# Changing a nanobody against flavodoxin

The target is flavodoxin from Micrococcales: MRVLVTVSSRHGGTAEIGRTVAQVLRDAGHEVTETDPDEVGGLEGVDAVVLGSSVYVGRLAAALRELVDRQAGRLAALPVWLFWSGPVGNPPLPAEEPDDVRAVARRVGAREVKCFPGRLQREELGLAERALVAMIEAEQGDFRDFADVEEWAAGIARDLSRPFRVSRG

The starting nanobody, numbered sequentially like the target: QVQLVESGGGLVQAGGSLRLSCAASGYISSIAAIGWYRQAPGKERELVAGIIFSLGKIYYADSVKGRFTISRDNAKNTVYLQMNSLKPEDTAVYYCAAVLLDDPDYLYWGQGTQVTVSS

Predicted structure:
Amino acid sequence: MRVLVTVSSRHGGTAEIGRTVAQVLRDAGHEVTETDPDEVGGLEGVDAVVLGSSVYVGRLAAALRELVDRQAGRLAALPVWLFWSGPVGNPPLPAEEPDDVRAVARRVGAREVKCFPGRLQREELGLAERALVAMIEAEQGDFRDFADVEEWAAGIARDLSRPFRVSRG
Amino acid sequence: QVQLVESGGGLVQAGGSLRLSCAASGYISSIAAIGWYRQAPGKERELVAGIIFSLGKIYYADSVKGRFTISRDNAKNTVYLQMNSLKPEDTAVYYCAAVLLDDPDYLYWGQGTQVTVSS
């Protein structure tokens, strides 16, 4: 199937997760295009979509939100998976799904919403980001679990290789 | 463009209380968070309390927990820092700073207000 993987990433950590998802789908025999949300011109010829975004102060990246705004109807007619990355620490926090993520998932009819722990490196942050990190007491480090990413992507690949599933539950 | 104006500083005896105000004007709808910082002579500016509006998260530094309370009056676009049980080591210039969604790499600072706690 032809799959669009489109990921917005502030410091590259979420983009690496997106690249891993795309590679797993390619290895499973799917034709995958990776395009920044700002550069998505349309969804013609696309059979499925994986949306990804870093979450900053409870918000999905603007580029992803804007893509959803301009393509909501077409996205809702396709199989869509959504992932977000933001939690850090051991255990990763915050654990709650942001309202922004929930709203987008509902609007596009996402088949699944997945949270992946992220990467937070203080030297990559601007002054305002450091202030927010301090206020939320966020732990520095790389908490990503690429085995979990690969397992999730393999599930997508299997779903796309099967007859349409009726259940959403 | 956001402007912040602090007020409410002054001289107080140890054990006393002060309430600082941070009044915001301009593009206030774009403010994601307000933090209160303090800077004592010869020391670096440190975050003592903060509020993240989008998450409803409130932060206090360990040195002020249980004594300081941050609150917000949405109608007045003002964030307050209630400072109780003040100690001489709380003596500092207190600043509020805003983080904007559209400019996440830059802090917008107020002018500062002096707090002096006499023993």

All structures and binding effects here are computed predictions, with no experimental measurement behind them.

## Tyr59Val+Pro104Met

What does Tyr59Val+Pro104Met do to the starting nanobody?

Prediction: The pair is expected to reduce affinity, so the starting design remains the incumbent, the best so far. There, Tyr59 in CDR2 rests against target Met135 and Glu137, while Pro104 in CDR3 meets target Arg10 and Tyr56 and shares a backbone hydrogen bond with target Glu129. The variant has no reliable pose; lost aromatic surface or a looser loop could be responsible.

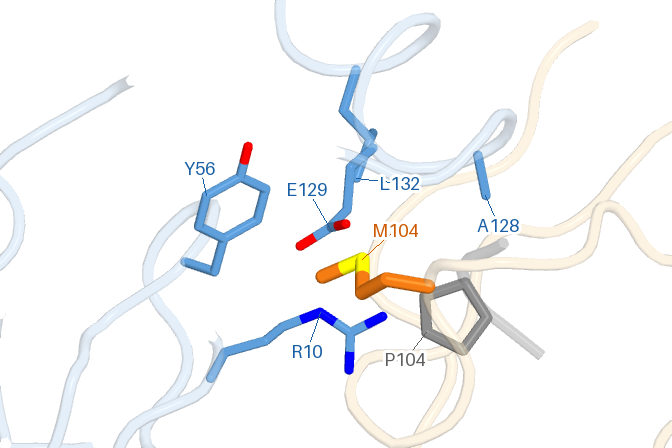
Pro104Met, with the old side chain gray, the new one orange, and target residues including Arg10, Tyr56 and Glu129 blue. Dashes in these pictures mark polar contacts in a single prediction; some don't hold up in repeat predictions, and the text doesn't count them.

## Asp103Asn+Asp105Leu

What if Asp103Asn+Asp105Leu removes negative charge from CDR3?

Prediction: The variant comes out behind. The incumbent's Asp103 only grazes target Ala128, but its Asp105 forms a salt bridge with target Arg10 while sitting near the like-charged target Glu129. Losing that bridge may outweigh any relief from repulsion, though the new contacts are uncertain.

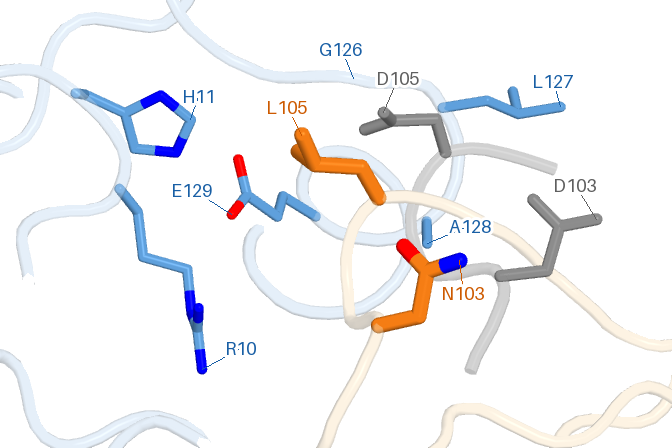
Asp103Asn+Asp105Leu with target Arg10, Ala128 and Glu129.

## Val99Met+Tyr106Ser

How does Val99Met+Tyr106Ser in CDR3 fare?

Prediction: It is predicted to weaken binding. Binder Val99 sits against target Ala128 and Leu132, whereas binder Tyr106 hardly reaches that alanine. Methionine may fit less well than compact, branched valine, but there is no dependable pose and neither change is tested alone.

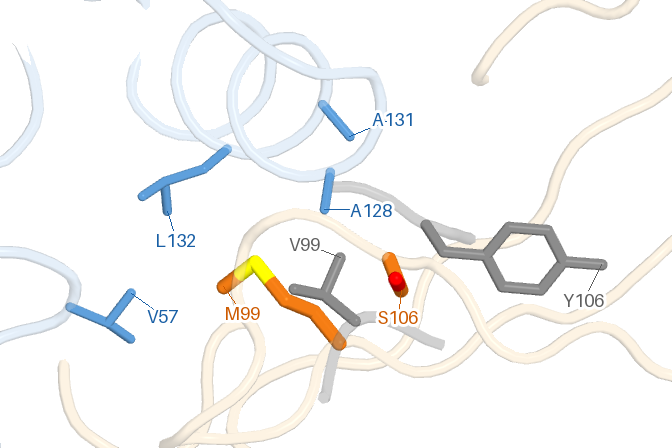
Val99Met+Tyr106Ser near target Ala128, Ala131 and Leu132.

## Val99Arg

What happens with Val99Arg alone?

Prediction: Affinity is expected to fall sharply. Valine offers target Ala128 and Leu132 a small nonpolar surface. Arginine probably brings too much length and a charge that is costly to bury, although the variant cannot be placed with confidence.

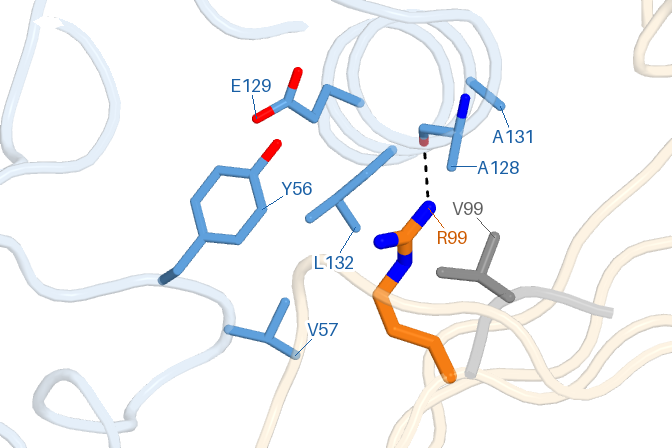
Val99Arg among target Ala128, Glu129 and Leu132.

## Lys57Leu+Leu107Glu

Where does Lys57Leu+Leu107Glu stand against the incumbent?

Prediction: It comes out far behind. Lys57 in CDR2 originally lies against target Ile136, and Leu107 in CDR3 against target Leu127 and Ala128. Both changes alter charge at a contact site, but without a trustworthy pose or separate variants the loss cannot be assigned to either.

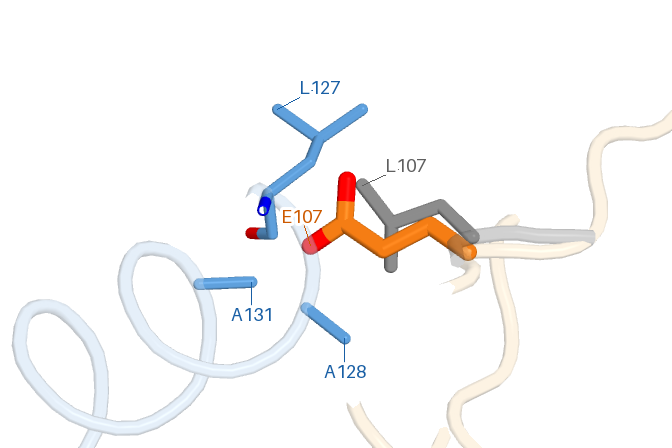
Leu107Glu overlaid on the incumbent's pose, with target Leu127, Ala128 and Ala131.

## Leu55Phe+Leu101Asn

What follows from Leu55Phe+Leu101Asn?

Prediction: Weaker binding is predicted. Leu55 in CDR2 contacts target Val57, and Leu101 in CDR3 brushes target Val57 and Arg59. A bulkier ring or a polar amide might suit that valine less well than leucine does, but the variant's placement is unresolved.

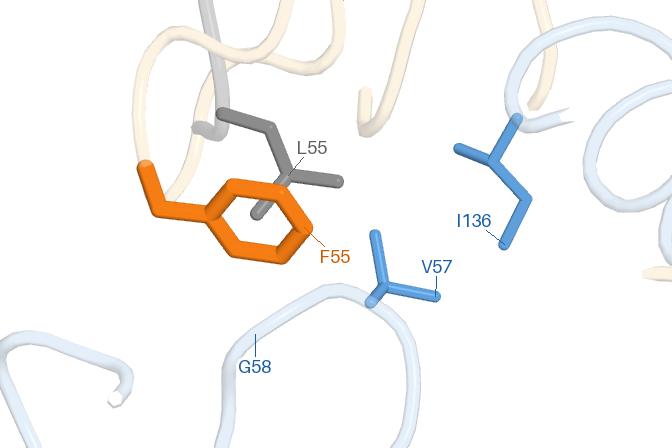
Leu55Phe beside target Val57, Gly58 and Ile136.

## Tyr59Glu+Leu101Gly

How does the nanobody respond to Tyr59Glu+Leu101Gly?

Prediction: These changes are expected to reduce affinity. A charged side chain replaces the ring lying against target Met135 and Glu137, and glycine removes the leucine that skims target Val57 and Arg59. No reliable pose emerges, so lost packing, repulsion and extra flexibility all remain possible causes.

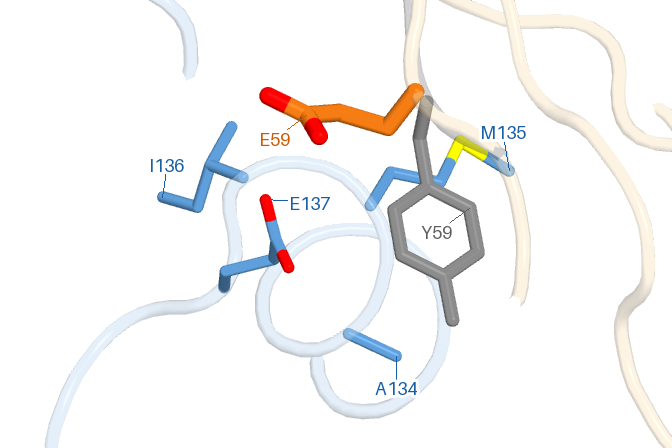
Tyr59Glu superimposed on the incumbent's pose, with target Met135 and Glu137.

## Leu107Trp

What is the effect of Leu107Trp?

Prediction: This change is predicted to weaken binding. The incumbent's leucine fits against target Leu127 and Ala128. Tryptophan's contacts are uncertain, but the result suggests that extra hydrophobic bulk is of no help here.

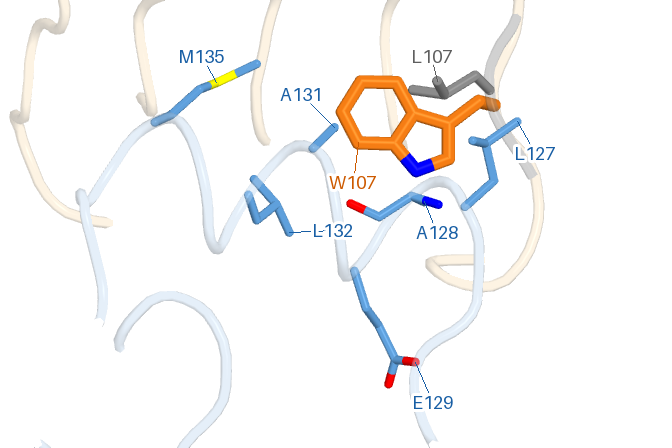
Leu107Trp overlaid on the incumbent's pose, near target Leu127, Ala128 and Ala131.

## Ile34Thr+Tyr59Thr

What comes of introducing threonines through Ile34Thr+Tyr59Thr?

Prediction: A large loss of affinity is expected. Ile34 in CDR1 makes only glancing contact with target Met135, against which binder Tyr59 packs. Threonine is probably too short to replace the ring, though the pose is unclear and the change at 34 may also contribute.

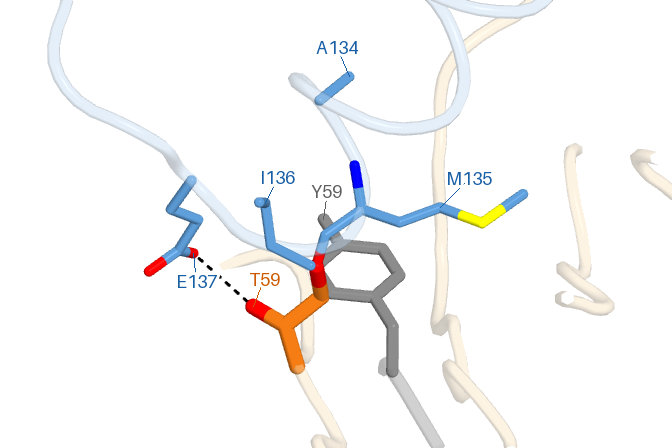
Tyr59Thr with target Ala134, Met135, Ile136 and Glu137.

## Tyr106Asp+Leu107Tyr

How does Tyr106Asp+Leu107Tyr compare?

Prediction: It comes out behind, leaving the starting design in place. The changes replace a tyrosine that lightly touches target Ala128 and a leucine resting on target Leu127 and Ala128. As with tryptophan, a ring at binder position 107 may fit poorly, but no firm pose supports this and the aspartate could matter too.

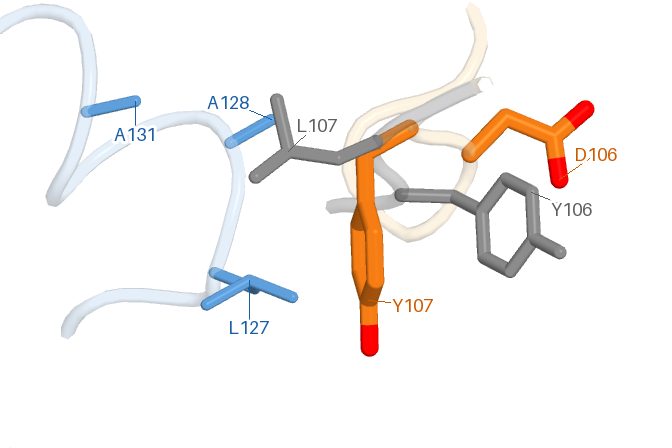
Tyr106Asp+Leu107Tyr laid over the incumbent's pose, with target Leu127, Ala128 and Ala131.

## Asp102Glu

What does lengthening a CDR3 side chain with Asp102Glu do?

Prediction: It is expected to enhance affinity, and the variant becomes the incumbent. Neither acid holds a steady contact with the target, but neighboring binder Leu101 now settles against target Val57. The benefit may therefore be indirect, arising from an adjustment of the loop.

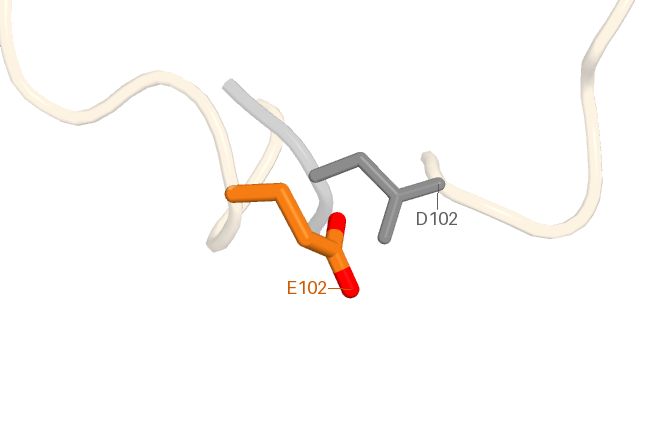
Asp102Glu, with no target residue near enough to draw.

## Pro104Leu+Leu107Phe

With Glu102 in the binder, how does Pro104Leu+Leu107Phe fare?

Prediction: The pair is predicted to weaken binding and is dropped. The incumbent's Pro104 makes backbone hydrogen bonds with target Leu127, Ala128 and Glu129; leucine loses these, though it packs against target Arg10, Tyr56 and Glu129. Binder Phe107 adds target Ala131 to the existing contacts with Leu127 and Ala128, while binder Leu101 loses its packing on target Val57. The added surface apparently fails to repay those losses.

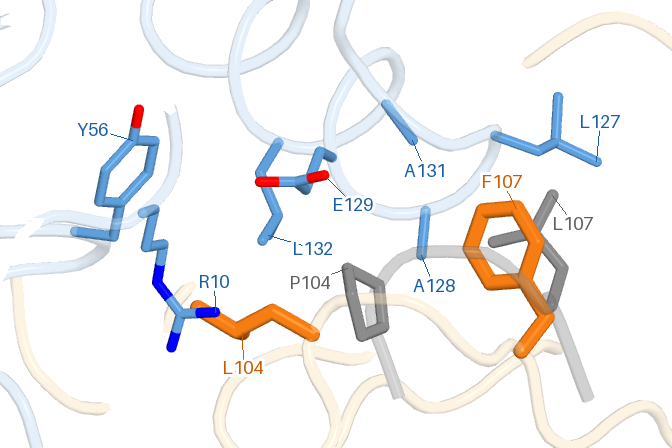
Pro104Leu+Leu107Phe with target Arg10, Tyr56, Leu127, Glu129 and Ala131.

## Ile34Val+Tyr59Thr

What about Ile34Val+Tyr59Thr?

Prediction: It falls far behind the incumbent. Binder position 34, at the fringe of target Met135, stays nonpolar this time, yet again no convincing pose appears. Both large losses involving Tyr59Thr point toward the missing ring against target Met135 and Glu137, although neither isolates it.

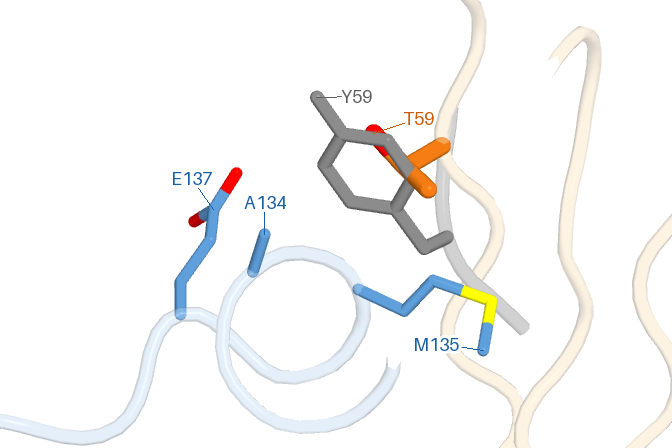
Tyr59Thr beside target Ala134, Met135 and Glu137.

## Tyr106Arg+Leu107Glu

What happens when Tyr106Arg+Leu107Glu puts opposite charges side by side?

Prediction: The pair is predicted to strengthen binding and is carried forward. Binder Arg106 has no steady target contact, where tyrosine grazed Ala128. Replacing a leucine that only packed against target Leu127 and Ala128, binder Glu107 touches target Gly126 and Ala128 and hydrogen-bonds to the backbone of target Leu127, Ala128 and Glu129. These residues begin a helix, where exposed backbone NH groups generally suit a carboxylate.

The pose also shifts. Framework Tyr37 gains target Ala128 and Ala131, and framework Arg45 gains target Leu127. Binder Ile52 and Lys57 leave target Ile136, and binder Tyr59 leaves target Glu137. Capping the helix plausibly helps, but Leu107Glu comes out far behind when paired with Lys57Leu, so its context seems to matter.

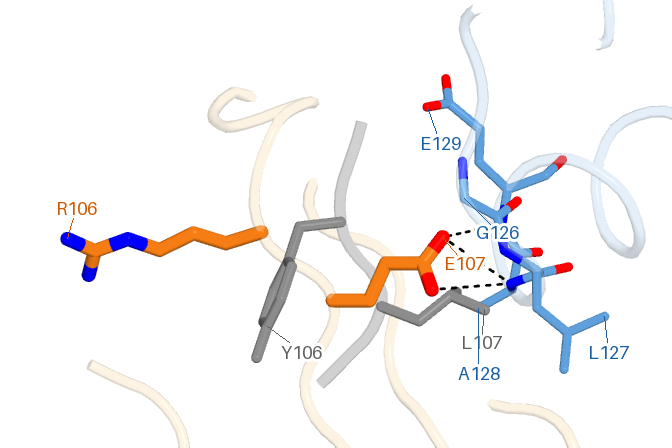
Tyr106Arg+Leu107Glu with target Gly126 through Glu129, the old binder overlaid on the new pose.

## Val99Ile+Glu102Asp

Where does Val99Ile+Glu102Asp, which restores the original aspartate, land?

Prediction: It comes out ahead and becomes the incumbent. Binder Ile99 keeps valine's contacts with target Ala128, Glu129 and Leu132. In the shifted pose, binder Glu102 packs against target Ala61 and Ala62 and hydrogen-bonds to the latter's backbone; aspartate keeps only the bond. Binder Ala32 gains target Tyr56, while binder Tyr37 loses target Ala131. Isoleucine may fill the space better while retaining valine's branching, but the two changes share the result.

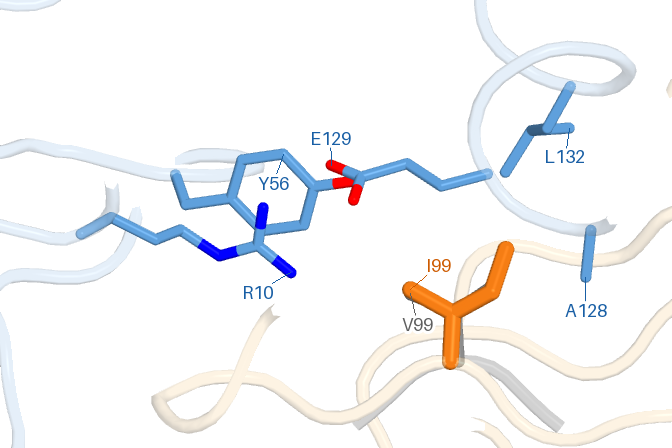
Val99Ile among target Tyr56, Ala128, Glu129 and Leu132.

## Asp102Arg+Pro104Gln

What does Asp102Arg+Pro104Gln do to this incumbent?

Prediction: It is expected to reduce affinity greatly and is not kept. Binder position 102 trades its hydrogen bond to target Ala62 for one from its own backbone to target Arg10. Binder Gln104 loses proline's contacts with target Arg10 and His11.

Elsewhere, binder Tyr27 gains a hydrogen bond to target Glu66, and binder Tyr37 and Ile52 reach target Ala131 and Leu132, respectively. However, binder Ala32, Leu47 and Tyr59 lose their respective contacts with target Tyr56, Leu132 and Ile136. Reversing a charge and removing proline's constraint may unsettle the loop and the interface around it.

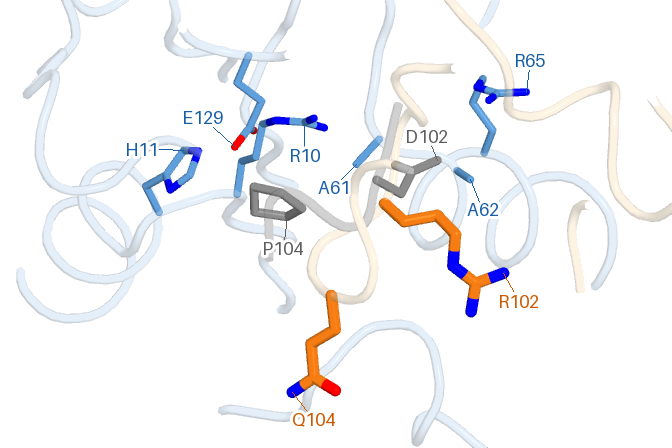
Asp102Arg+Pro104Gln with target Arg10, His11, Ala62 and Arg65.

## Val99Ile+Tyr106Arg+Leu107Glu

Which design is best overall?

The nanobody carrying Val99Ile+Tyr106Arg+Leu107Glu comes out far ahead of the start in the prediction, with a confidently modelled interface.

Its sequence is: QVQLVESGGGLVQAGGSLRLSCAASGYISSIAAIGWYRQAPGKERELVAGIIFSLGKIYYADSVKGRFTISRDNAKNTVYLQMNSLKPEDTAVYYCAAILLDDPDREYWGQGTQVTVSS

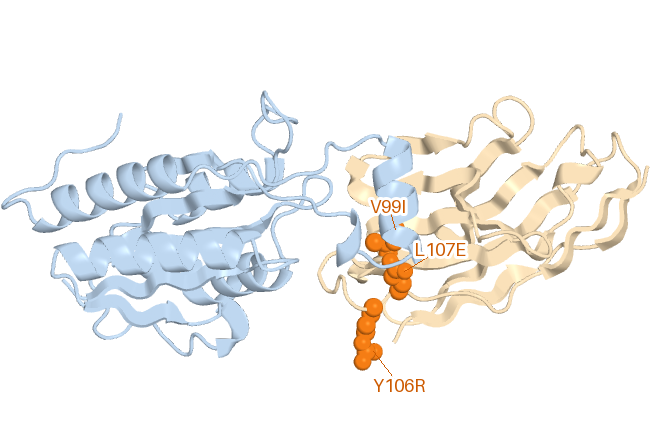
The final complex, with the target pale blue, the binder pale orange and side chains that differ from the start as orange spheres.

What does this target want from a binder?

The predictions favor a binder that caps the start of the target helix at Leu127 to Glu129 and covers its nonpolar face. Binder Glu107, introduced together with Arg106, supplies the cap. A branched hydrophobic residue at binder position 99 meets target Ala128 and Leu132, and the aromatic binder Tyr59 covers target Met135 and Ile136. Framework Tyr37, Arg45, Leu47 and Trp109 pack along the same stretch.

Beside that helix, the favored design places its nonpolar Ile52 and Leu55 against target Val57 and its Pro104 against target Arg10 and His11. The backbone of binder Leu100 and Leu101 hydrogen-bonds to target Arg10, and an acid at binder position 102 reaches the backbone of target Ala62.

In the binder, the predictions disfavor arginine at 99 and tryptophan at 107, each tested alone. Paired changes also argue, less directly, against other rings at 107, methionine at 99, and replacing Tyr59 or Pro104.